# Nanobody mutations against a glyoxalase-like domain-containing protein

Target, a glyoxalase-like domain-containing protein from Actinomycetes: MSTIKQFQVTFDCADPVRLAAFWCEVLGYVMPEVPEGFATWEECFRSLPPEDAIYFACTDPTDVAPRLLFQRVPEGKVAKNRVHLDVRAGVGLVGDERLATLEAECARLMALGAKHVLTQRADGVNESCITMQDIEGNEFCLA

Starting nanobody, numbered sequentially along its chain: QVQLVESGGGLVQPGRSLRLSCAASGYIYNINYMAWYRQAPGKQRELVASIFRGGSASYADSVKGRFTISRDNGKNTVYLQMNSLKPEDTAVYYCNVGFGRYWGQGTQVTVSS

Co-folded model of the target and the binder:
Amino acid sequence: MSTIKQFQVTFDCADPVRLAAFWCEVLGYVMPEVPEGFATWEECFRSLPPEDAIYFACTDPTDVAPRLLFQRVPEGKVAKNRVHLDVRAGVGLVGDERLATLEAECARLMALGAKHVLTQRADGVNESCITMQDIEGNEFCLA
Amino acid sequence: QVQLVESGGGLVQPGRSLRLSCAASGYIYNINYMAWYRQAPGKQRELVASIFRGGSASYADSVKGRFTISRDNGKNTVYLQMNSLKPEDTAVYYCNVGFGRYWGQGTQVTVSS
Repeated sequence: MSTIKQFQVTFDCADPVRLAAFWCEVLGYVMPEVPEGFATWEECFRSLPPEDAIYFACTDPTDVAPRLLFQRVPEGKVAKNRVHLDVRAGVGLVGDERLATLEAECARLMALGAKHVLTQRADGVNESCITMQDIEGNEFCLA
Repeated sequence: QVQLVESGGGLVQPGRSLRLSCAASGYIYNINYMAWYRQAPGKQRELVASIFRGGSASYADSVKGRFTISRDNGKNTVYLQMNSLKPEDTAVYYCNVGFGRYWGQGTQVTVSS
């Protein structure tokens, strides 16, 4: 009995709504409709008792890719994550066009609060990729 | 996999009540937020009511005072008590969990004389 299992990615974080909004910008994911009476999910979460303000999520609107779940935890990040997401921003591109596309995406995400960590140029075996950190310091790659 | 089964829909006269339920089963993790949506013919799906695990609830203006959302956390089931039904409430009602990720198949509610 061998079946392919589905998976989900969970981020432990300080601010589930803010981090979800950032990852929506990265992936084109969406957040659910804000409940009536609130302008934003941030406003909604501020109105909730603490036990209701722990989890939030964003999803692929085409229902193909895994959901991202965001779980508020008291501890902060201490060291580099040993798992990261590869964001496929350069699919089908090579060489200078690929690098330029990844650099443009990097700049866009930096304007949203992400940080550049490292650009690895094409080396004859591997194509370029850019390592970044999200707004809570979680590493991810543009590839 | 997650399965959502809505029930309780039907044909009723204006002014009457219906109670919808939605039982969630399967690999259900972190069910913090549950919601009811509806979609009338030719219209976009709209959020009707939502509820957090601790009981904090919100309602669309068009249903406030008439509809009550509730949940049974032990059964992973969300309910929608619909009182004083109007023809305008005619729609397919969908439950939604997982902050938009998982949808039920829908249950038809028809309010007509």

Every structure here, and every gain, loss or tie, is a computed estimate rather than a measurement.

## The loops facing target Asp52 and Tyr55

Candidate 1. The starting nanobody is the first reference, the best design so far. Its CDR1 residue Tyr29 has no steady target contact. Does it bind better with Y29S?

Result: No, predicted binding is about the same. Ser29 also finds no steady partner, so the ring seems dispensable. The reference changes only when a candidate beats it.

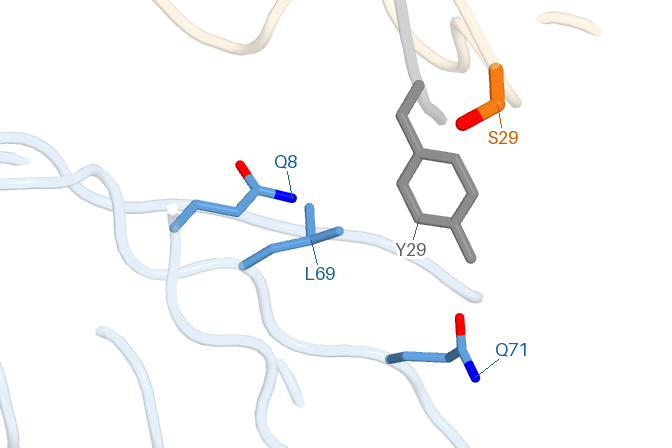
Y29S near target Gln8, Leu69 and Gln71, with the old side chain gray, the new one orange and the target blue. The close-ups each come from a single predicted structure, whose polar contacts are dashed; a bond that most other predictions lack is treated as absent in the text.

Candidate 2. Binder Asn30 hydrogen-bonds to target Tyr55. In CDR2, Phe52 rests against target Trp41, Cys44, Phe45, Leu48 and Asp52, and binder Gly55 grazes that aspartate. Do N30M, F52Y and G55K hurt binding?

Result: Yes, predicted binding suffers greatly. No reliable binding arrangement emerges, so the blame cannot be divided.

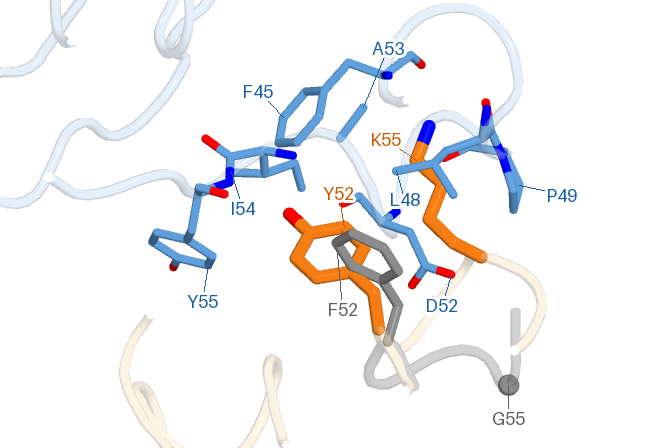
F52Y and G55K, overlaid on the reference pose, near target Phe45, Leu48 and Asp52.

Candidate 3. Near binder Phe52, the Gly54 backbone hydrogen-bonds to target Asp52. CDR3's Arg101 touches target Thr59 and Arg67 and forms a salt bridge with Asp63. Good or bad for binding: F52Y, G54D and R101K?

Result: Very bad, by prediction. The pose is uncertain, but repulsion between the new aspartate and target Asp52 may contribute.

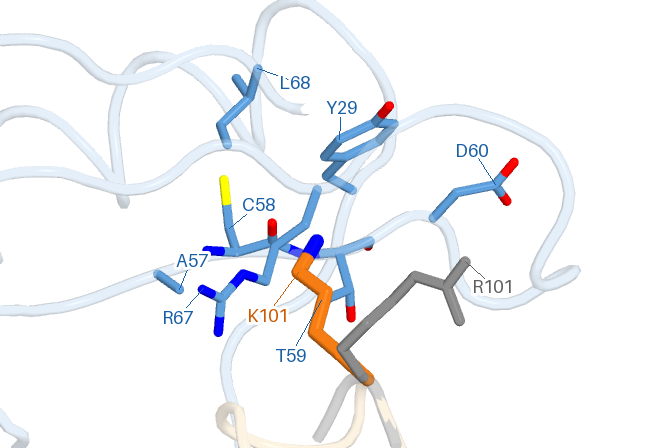
R101K, overlaid on the reference pose, near target Thr59, Asp60 and Arg67.

Candidate 4. Binder Tyr29 lacks a steady partner, Gly98's backbone hydrogen-bonds to target Arg67, and binder Phe99 lies against target Pro32 and the Tyr55–Ala57 strand. Quick check on Y29F, G98H and F99Y: gain, loss or wash?

Result: A predicted loss. His98 bonds to target Arg67 and Tyr99 to the target's Tyr55 backbone, but binder Phe52 loses target Phe45. The added CDR3 bulk may disturb the fit elsewhere.

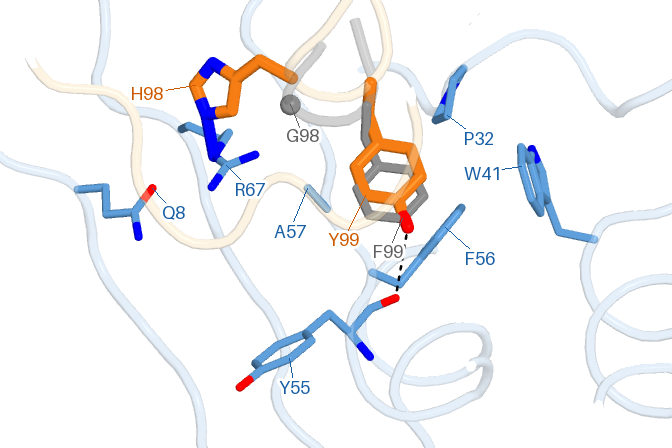
F99Y and G98H near target Pro32, Tyr55 and Arg67.

## Target Arg67, Trp41 and Asp52

Candidate 5. Binder Ser56 hydrogen-bonds to target Asp52, and binder Arg101 pairs with target Asp63. Is binding better with S56I and R101E?

Result: No, it is predicted to be far worse, with no dependable pose. Isoleucine lacks serine's hydroxyl, and glutamate could repel target Asp63.

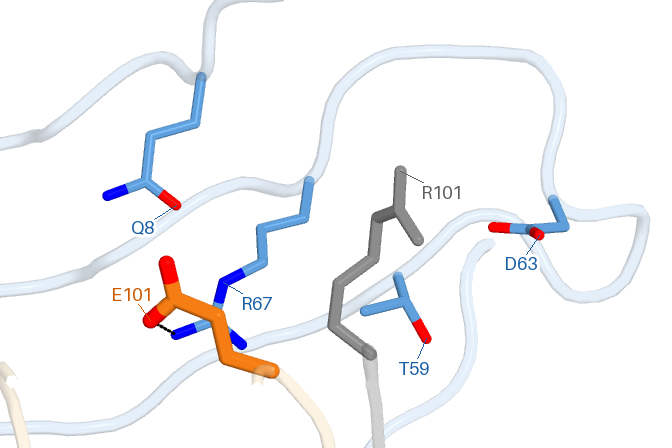
R101E near target Thr59, Asp63 and Arg67.

Candidate 6. Binder Asn30 bonds to target Tyr55, binder Tyr33 leans on target Pro35 and Trp41, and binder Tyr59 skims target Glu36. Do N30Y, Y33L and Y59S hurt?

Result: Yes, modelled binding drops sharply. The nanobody cannot be placed reliably, perhaps because two CDR1 contacts are altered together.

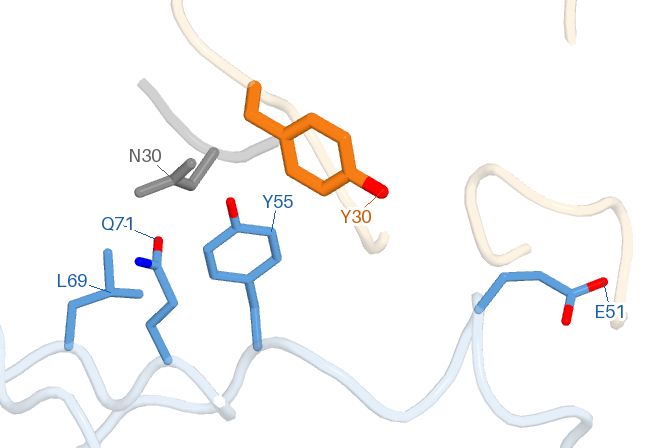
N30Y near target Glu51, Tyr55 and Leu69.

Candidate 7. Binder Arg101 holds the salt bridge to target Asp63. Good or bad: R101Q alone?

Result: Neither, as computed. Gln101 gives up the bridge but hydrogen-bonds to target Arg67. A neutral amide beside that positive residue plausibly offsets the loss.

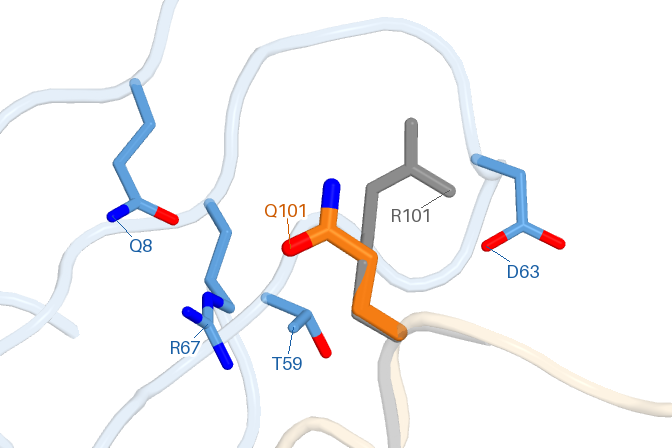
R101Q near target Thr59, Asp63 and Arg67.

Candidate 8. Binder Asn30 and Tyr33 cover target Tyr55, Pro35 and Trp41, while binder Ser58 brushes target Pro35, Glu36 and Phe38. N30D, Y33S and S58Y: gain, loss or wash?

Result: A computed loss, without a trustworthy pose. Removing binder Tyr33's ring is one possible cause, though it is not tested alone.

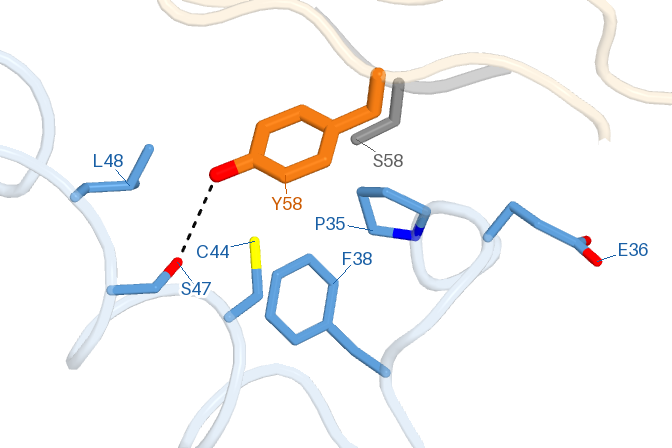
S58Y near target Pro35, Glu36 and Phe38.

Candidate 9. Binder Gly54 reaches target Asp52 through its backbone, and binder Arg101 pairs with target Asp63. Does the nanobody bind better with G54S and R101Q?

Result: Yes, predicted binding improves, and both mutations enter the reference. Ser54 keeps the backbone bond and adds a side-chain hydrogen bond to target Asp52, while Gln101 again engages target Arg67. Since R101Q alone is neutral, the new hydroxyl probably supplies the gain.

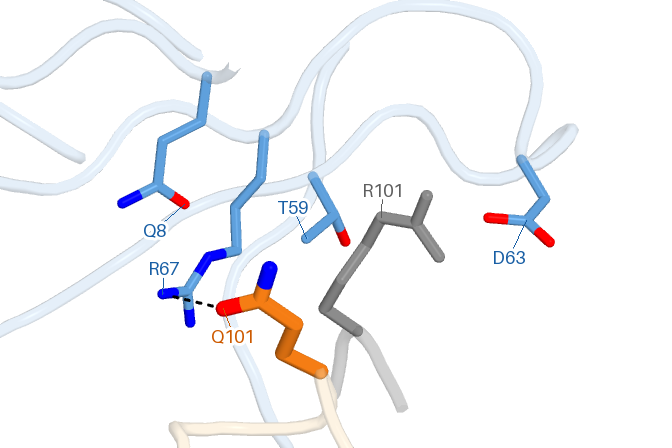
R101Q beside target Gln8, Thr59, Asp63 and Arg67.

Candidate 10. Binder Ser54 and Gln101 now hydrogen-bond to target Asp52 and Arg67, respectively. Do S54P and Q101Y hurt?

Result: Yes, severely in the prediction, which settles on no clear pose. Proline has neither a backbone NH nor a hydroxyl to offer target Asp52, and tyrosine may fit poorly too.

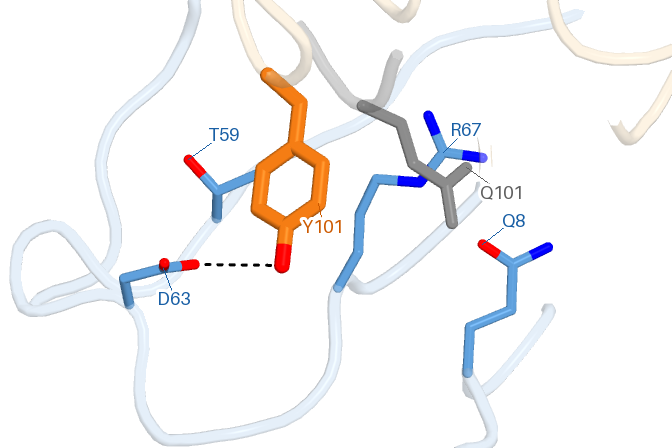
Q101Y near target Thr59, Asp63 and Arg67.

## The target's Leu48 patch and Tyr55 strand

Candidate 11. Binder Ser56 now only grazes target Leu48, Pro49 and Asp52. Good or bad: S56V?

Result: Neither, with predicted binding about level. Val56 nestles against target Leu48 and Pro49, but this nonpolar contact apparently adds little. Serine stays.

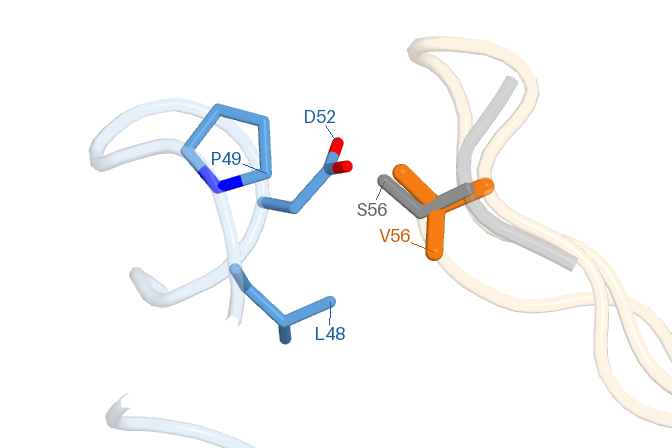
S56V near target Leu48, Pro49 and Asp52.

Candidate 12. Binder Phe52 sits against target Cys44, Phe45, Leu48 and Asp52, with binder Ser56 at the margin. Binder Tyr29 skims target Tyr55 and Gln71. Y29K, F52H and S56L: gain, loss or wash?

Result: A large predicted loss, with placement uncertain. The smaller, more polar histidine probably suits this mostly hydrophobic patch poorly, though the other mutations may contribute.

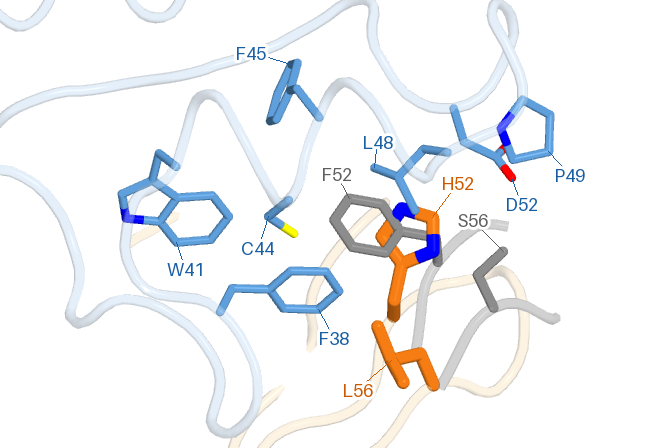
F52H and S56L near target Cys44, Phe45, Leu48 and Asp52.

Candidate 13. Binder Gly98 and Gln101 bond to target Arg67, while binder Phe99 contacts target Pro32, Trp41, Tyr55 and Phe56. Is binding better with G98A, F99Y and Q101R?

Result: No, it is modelled as worse. Ala98 keeps its backbone bond and Tyr99 gains one to the target's Tyr55 backbone. Arg101 touches target Arg67 without a hydrogen bond or its former salt bridge. Those neighboring positive charges, or extra bulk at binder position 98, could be responsible.

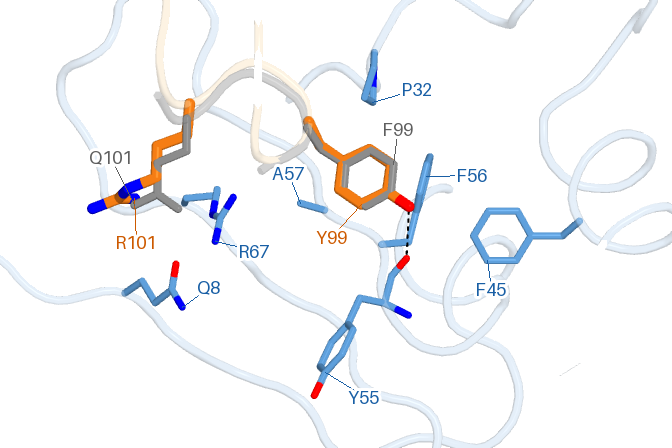
F99Y and Q101R near target Pro32, Tyr55 and Arg67.

Candidate 14. Binder Phe52 covers the patch around target Cys44, Phe45 and Leu48. Does F52L alone hurt?

Result: Yes, predicted binding falls steeply, and no convincing pose remains. Leucine is also hydrophobic, so the ring's size and flat shape probably matter.

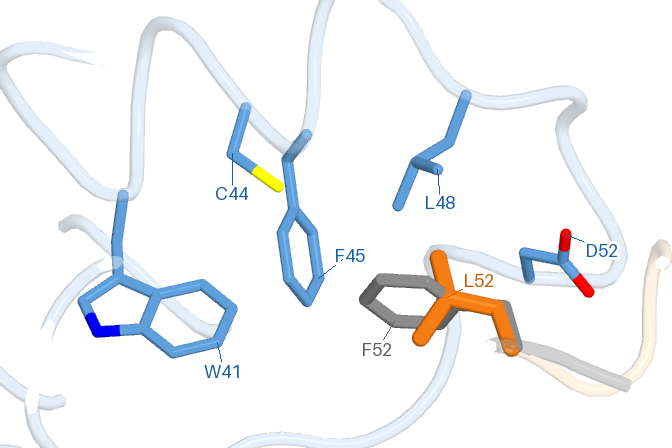
F52L, overlaid on the reference pose, near target Cys44, Phe45 and Leu48.

## Around target Tyr55 and Glu36

Candidate 15. Target Tyr55 meets binder Tyr29 lightly, Asn30 through a hydrogen bond and Phe99 through packing. Good or bad: Y29S, N30D and F99Y?

Result: Good for predicted binding, and all three join the reference. Asp30 forms a salt bridge with target Arg67 and touches target Tyr55 and Leu69. Tyr99 keeps its packing and hydrogen-bonds to the target's Tyr55 backbone, while Ser29 stays peripheral. Both new polar links may help, but N30D and F99Y each also appear in losing candidates, and neither is tested alone.

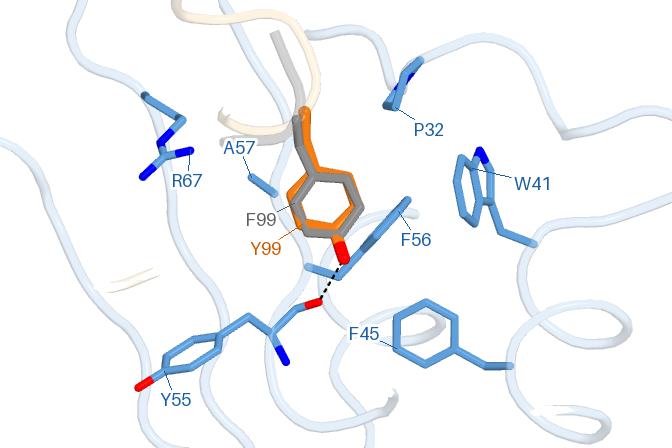
F99Y near target Pro32, Trp41, Tyr55 and Ala57.

Candidate 16. Binder Tyr59 makes only glancing contact with target Glu36. Y59L: gain, loss or wash?

Result: A predicted gain, carried into the reference. Leu59 is just as marginal, but neighboring binder Ser58 gains a hydrogen bond to the target's Glu36 backbone, suggesting an indirect benefit.

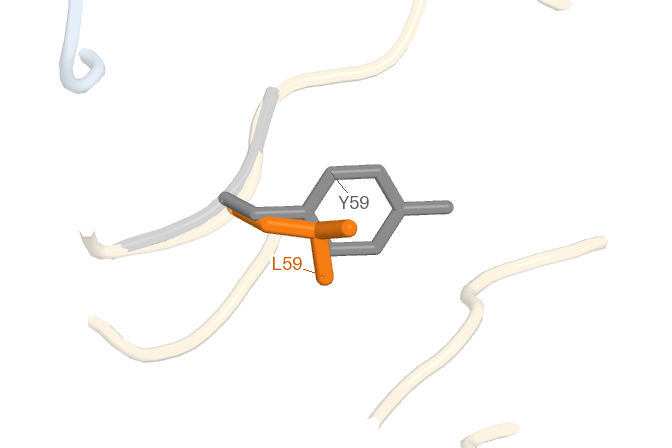
Y59L, with no target residue close enough to draw.

Candidate 17. Binder Phe52 now touches target Cys44, Leu48 and Asp52, and binder Leu59 brushes target Glu36. Is binding better with F52Y and L59N?

Result: No, it is predicted to be far worse. Tyr52 loses target Cys44, Asn59 remains marginal, and binder framework Leu47 gains a backbone hydrogen bond to target Glu33. The added hydroxyl may misfit the hydrophobic patch, though losing Leu59 could also matter.

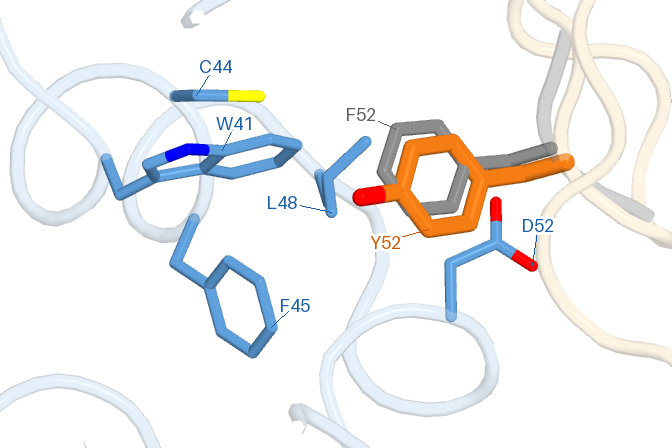
F52Y near target Cys44, Leu48 and Asp52.

Candidate 18. Binder Tyr99 lies along target Pro32 and Tyr55–Ala57, hydrogen-bonding to that strand's backbone. Does Y99V hurt?

Result: Yes, computed binding is much weaker, and the pose is unresolved. Valine lacks the hydroxyl and is probably too short to span this surface.

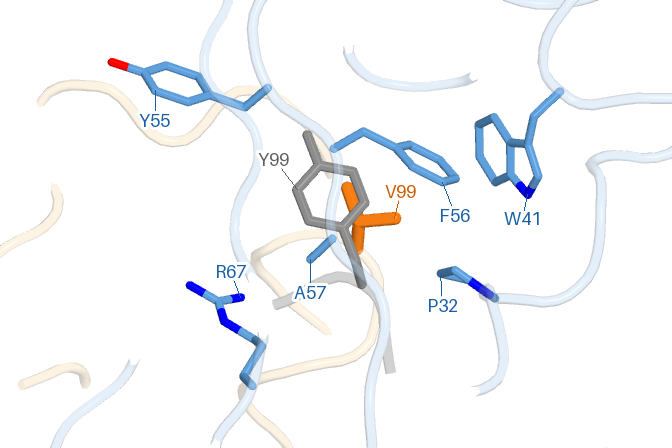
Y99V near target Pro32, Tyr55, Phe56 and Ala57.

## The whole interface

Candidate 16 is the best overall, combining Y29S, N30D, G54S, Y59L, F99Y and R101Q. It is predicted to bind far better than the start, with a confidently modelled interface.

Final sequence: QVQLVESGGGLVQPGRSLRLSCAASGYISDINYMAWYRQAPGKQRELVASIFRSGSASLADSVKGRFTISRDNGKNTVYLQMNSLKPEDTAVYYCNVGYGQYWGQGTQVTVSS

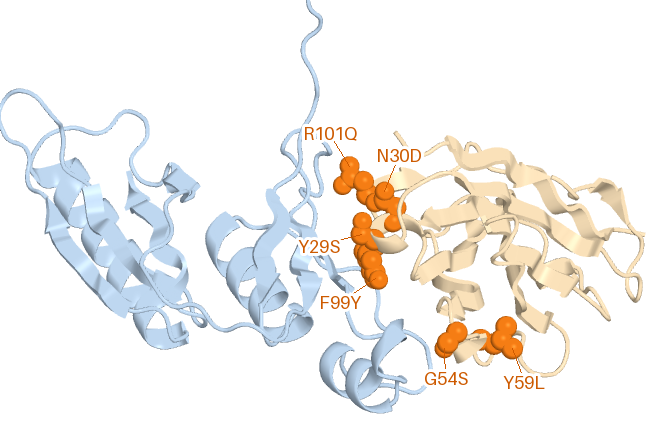
The final complex, with the target pale blue, the binder pale orange and the mutated side chains as orange spheres.

The predictions favor two aromatic anchors on the binder: phenylalanine at 52, against target Cys44 and Leu48, and a ring at 99 along the target's Tyr55 strand, where tyrosine also hydrogen-bonds. Around them, they favor binder Ser54 facing target Asp52, and binder Asp30, Gly98 and Gln101 surrounding target Arg67. Binder position 59 prefers leucine to tyrosine, while 29 tolerates serine and 56 valine.

They argue most directly against leucine at binder position 52 and valine at 99. With less certainty, because the mutations come in groups, they also disfavor tyrosine or histidine at 52, proline or aspartate at 54, glutamate or tyrosine at 101, enlarging Gly98 and removing the ring of Tyr33.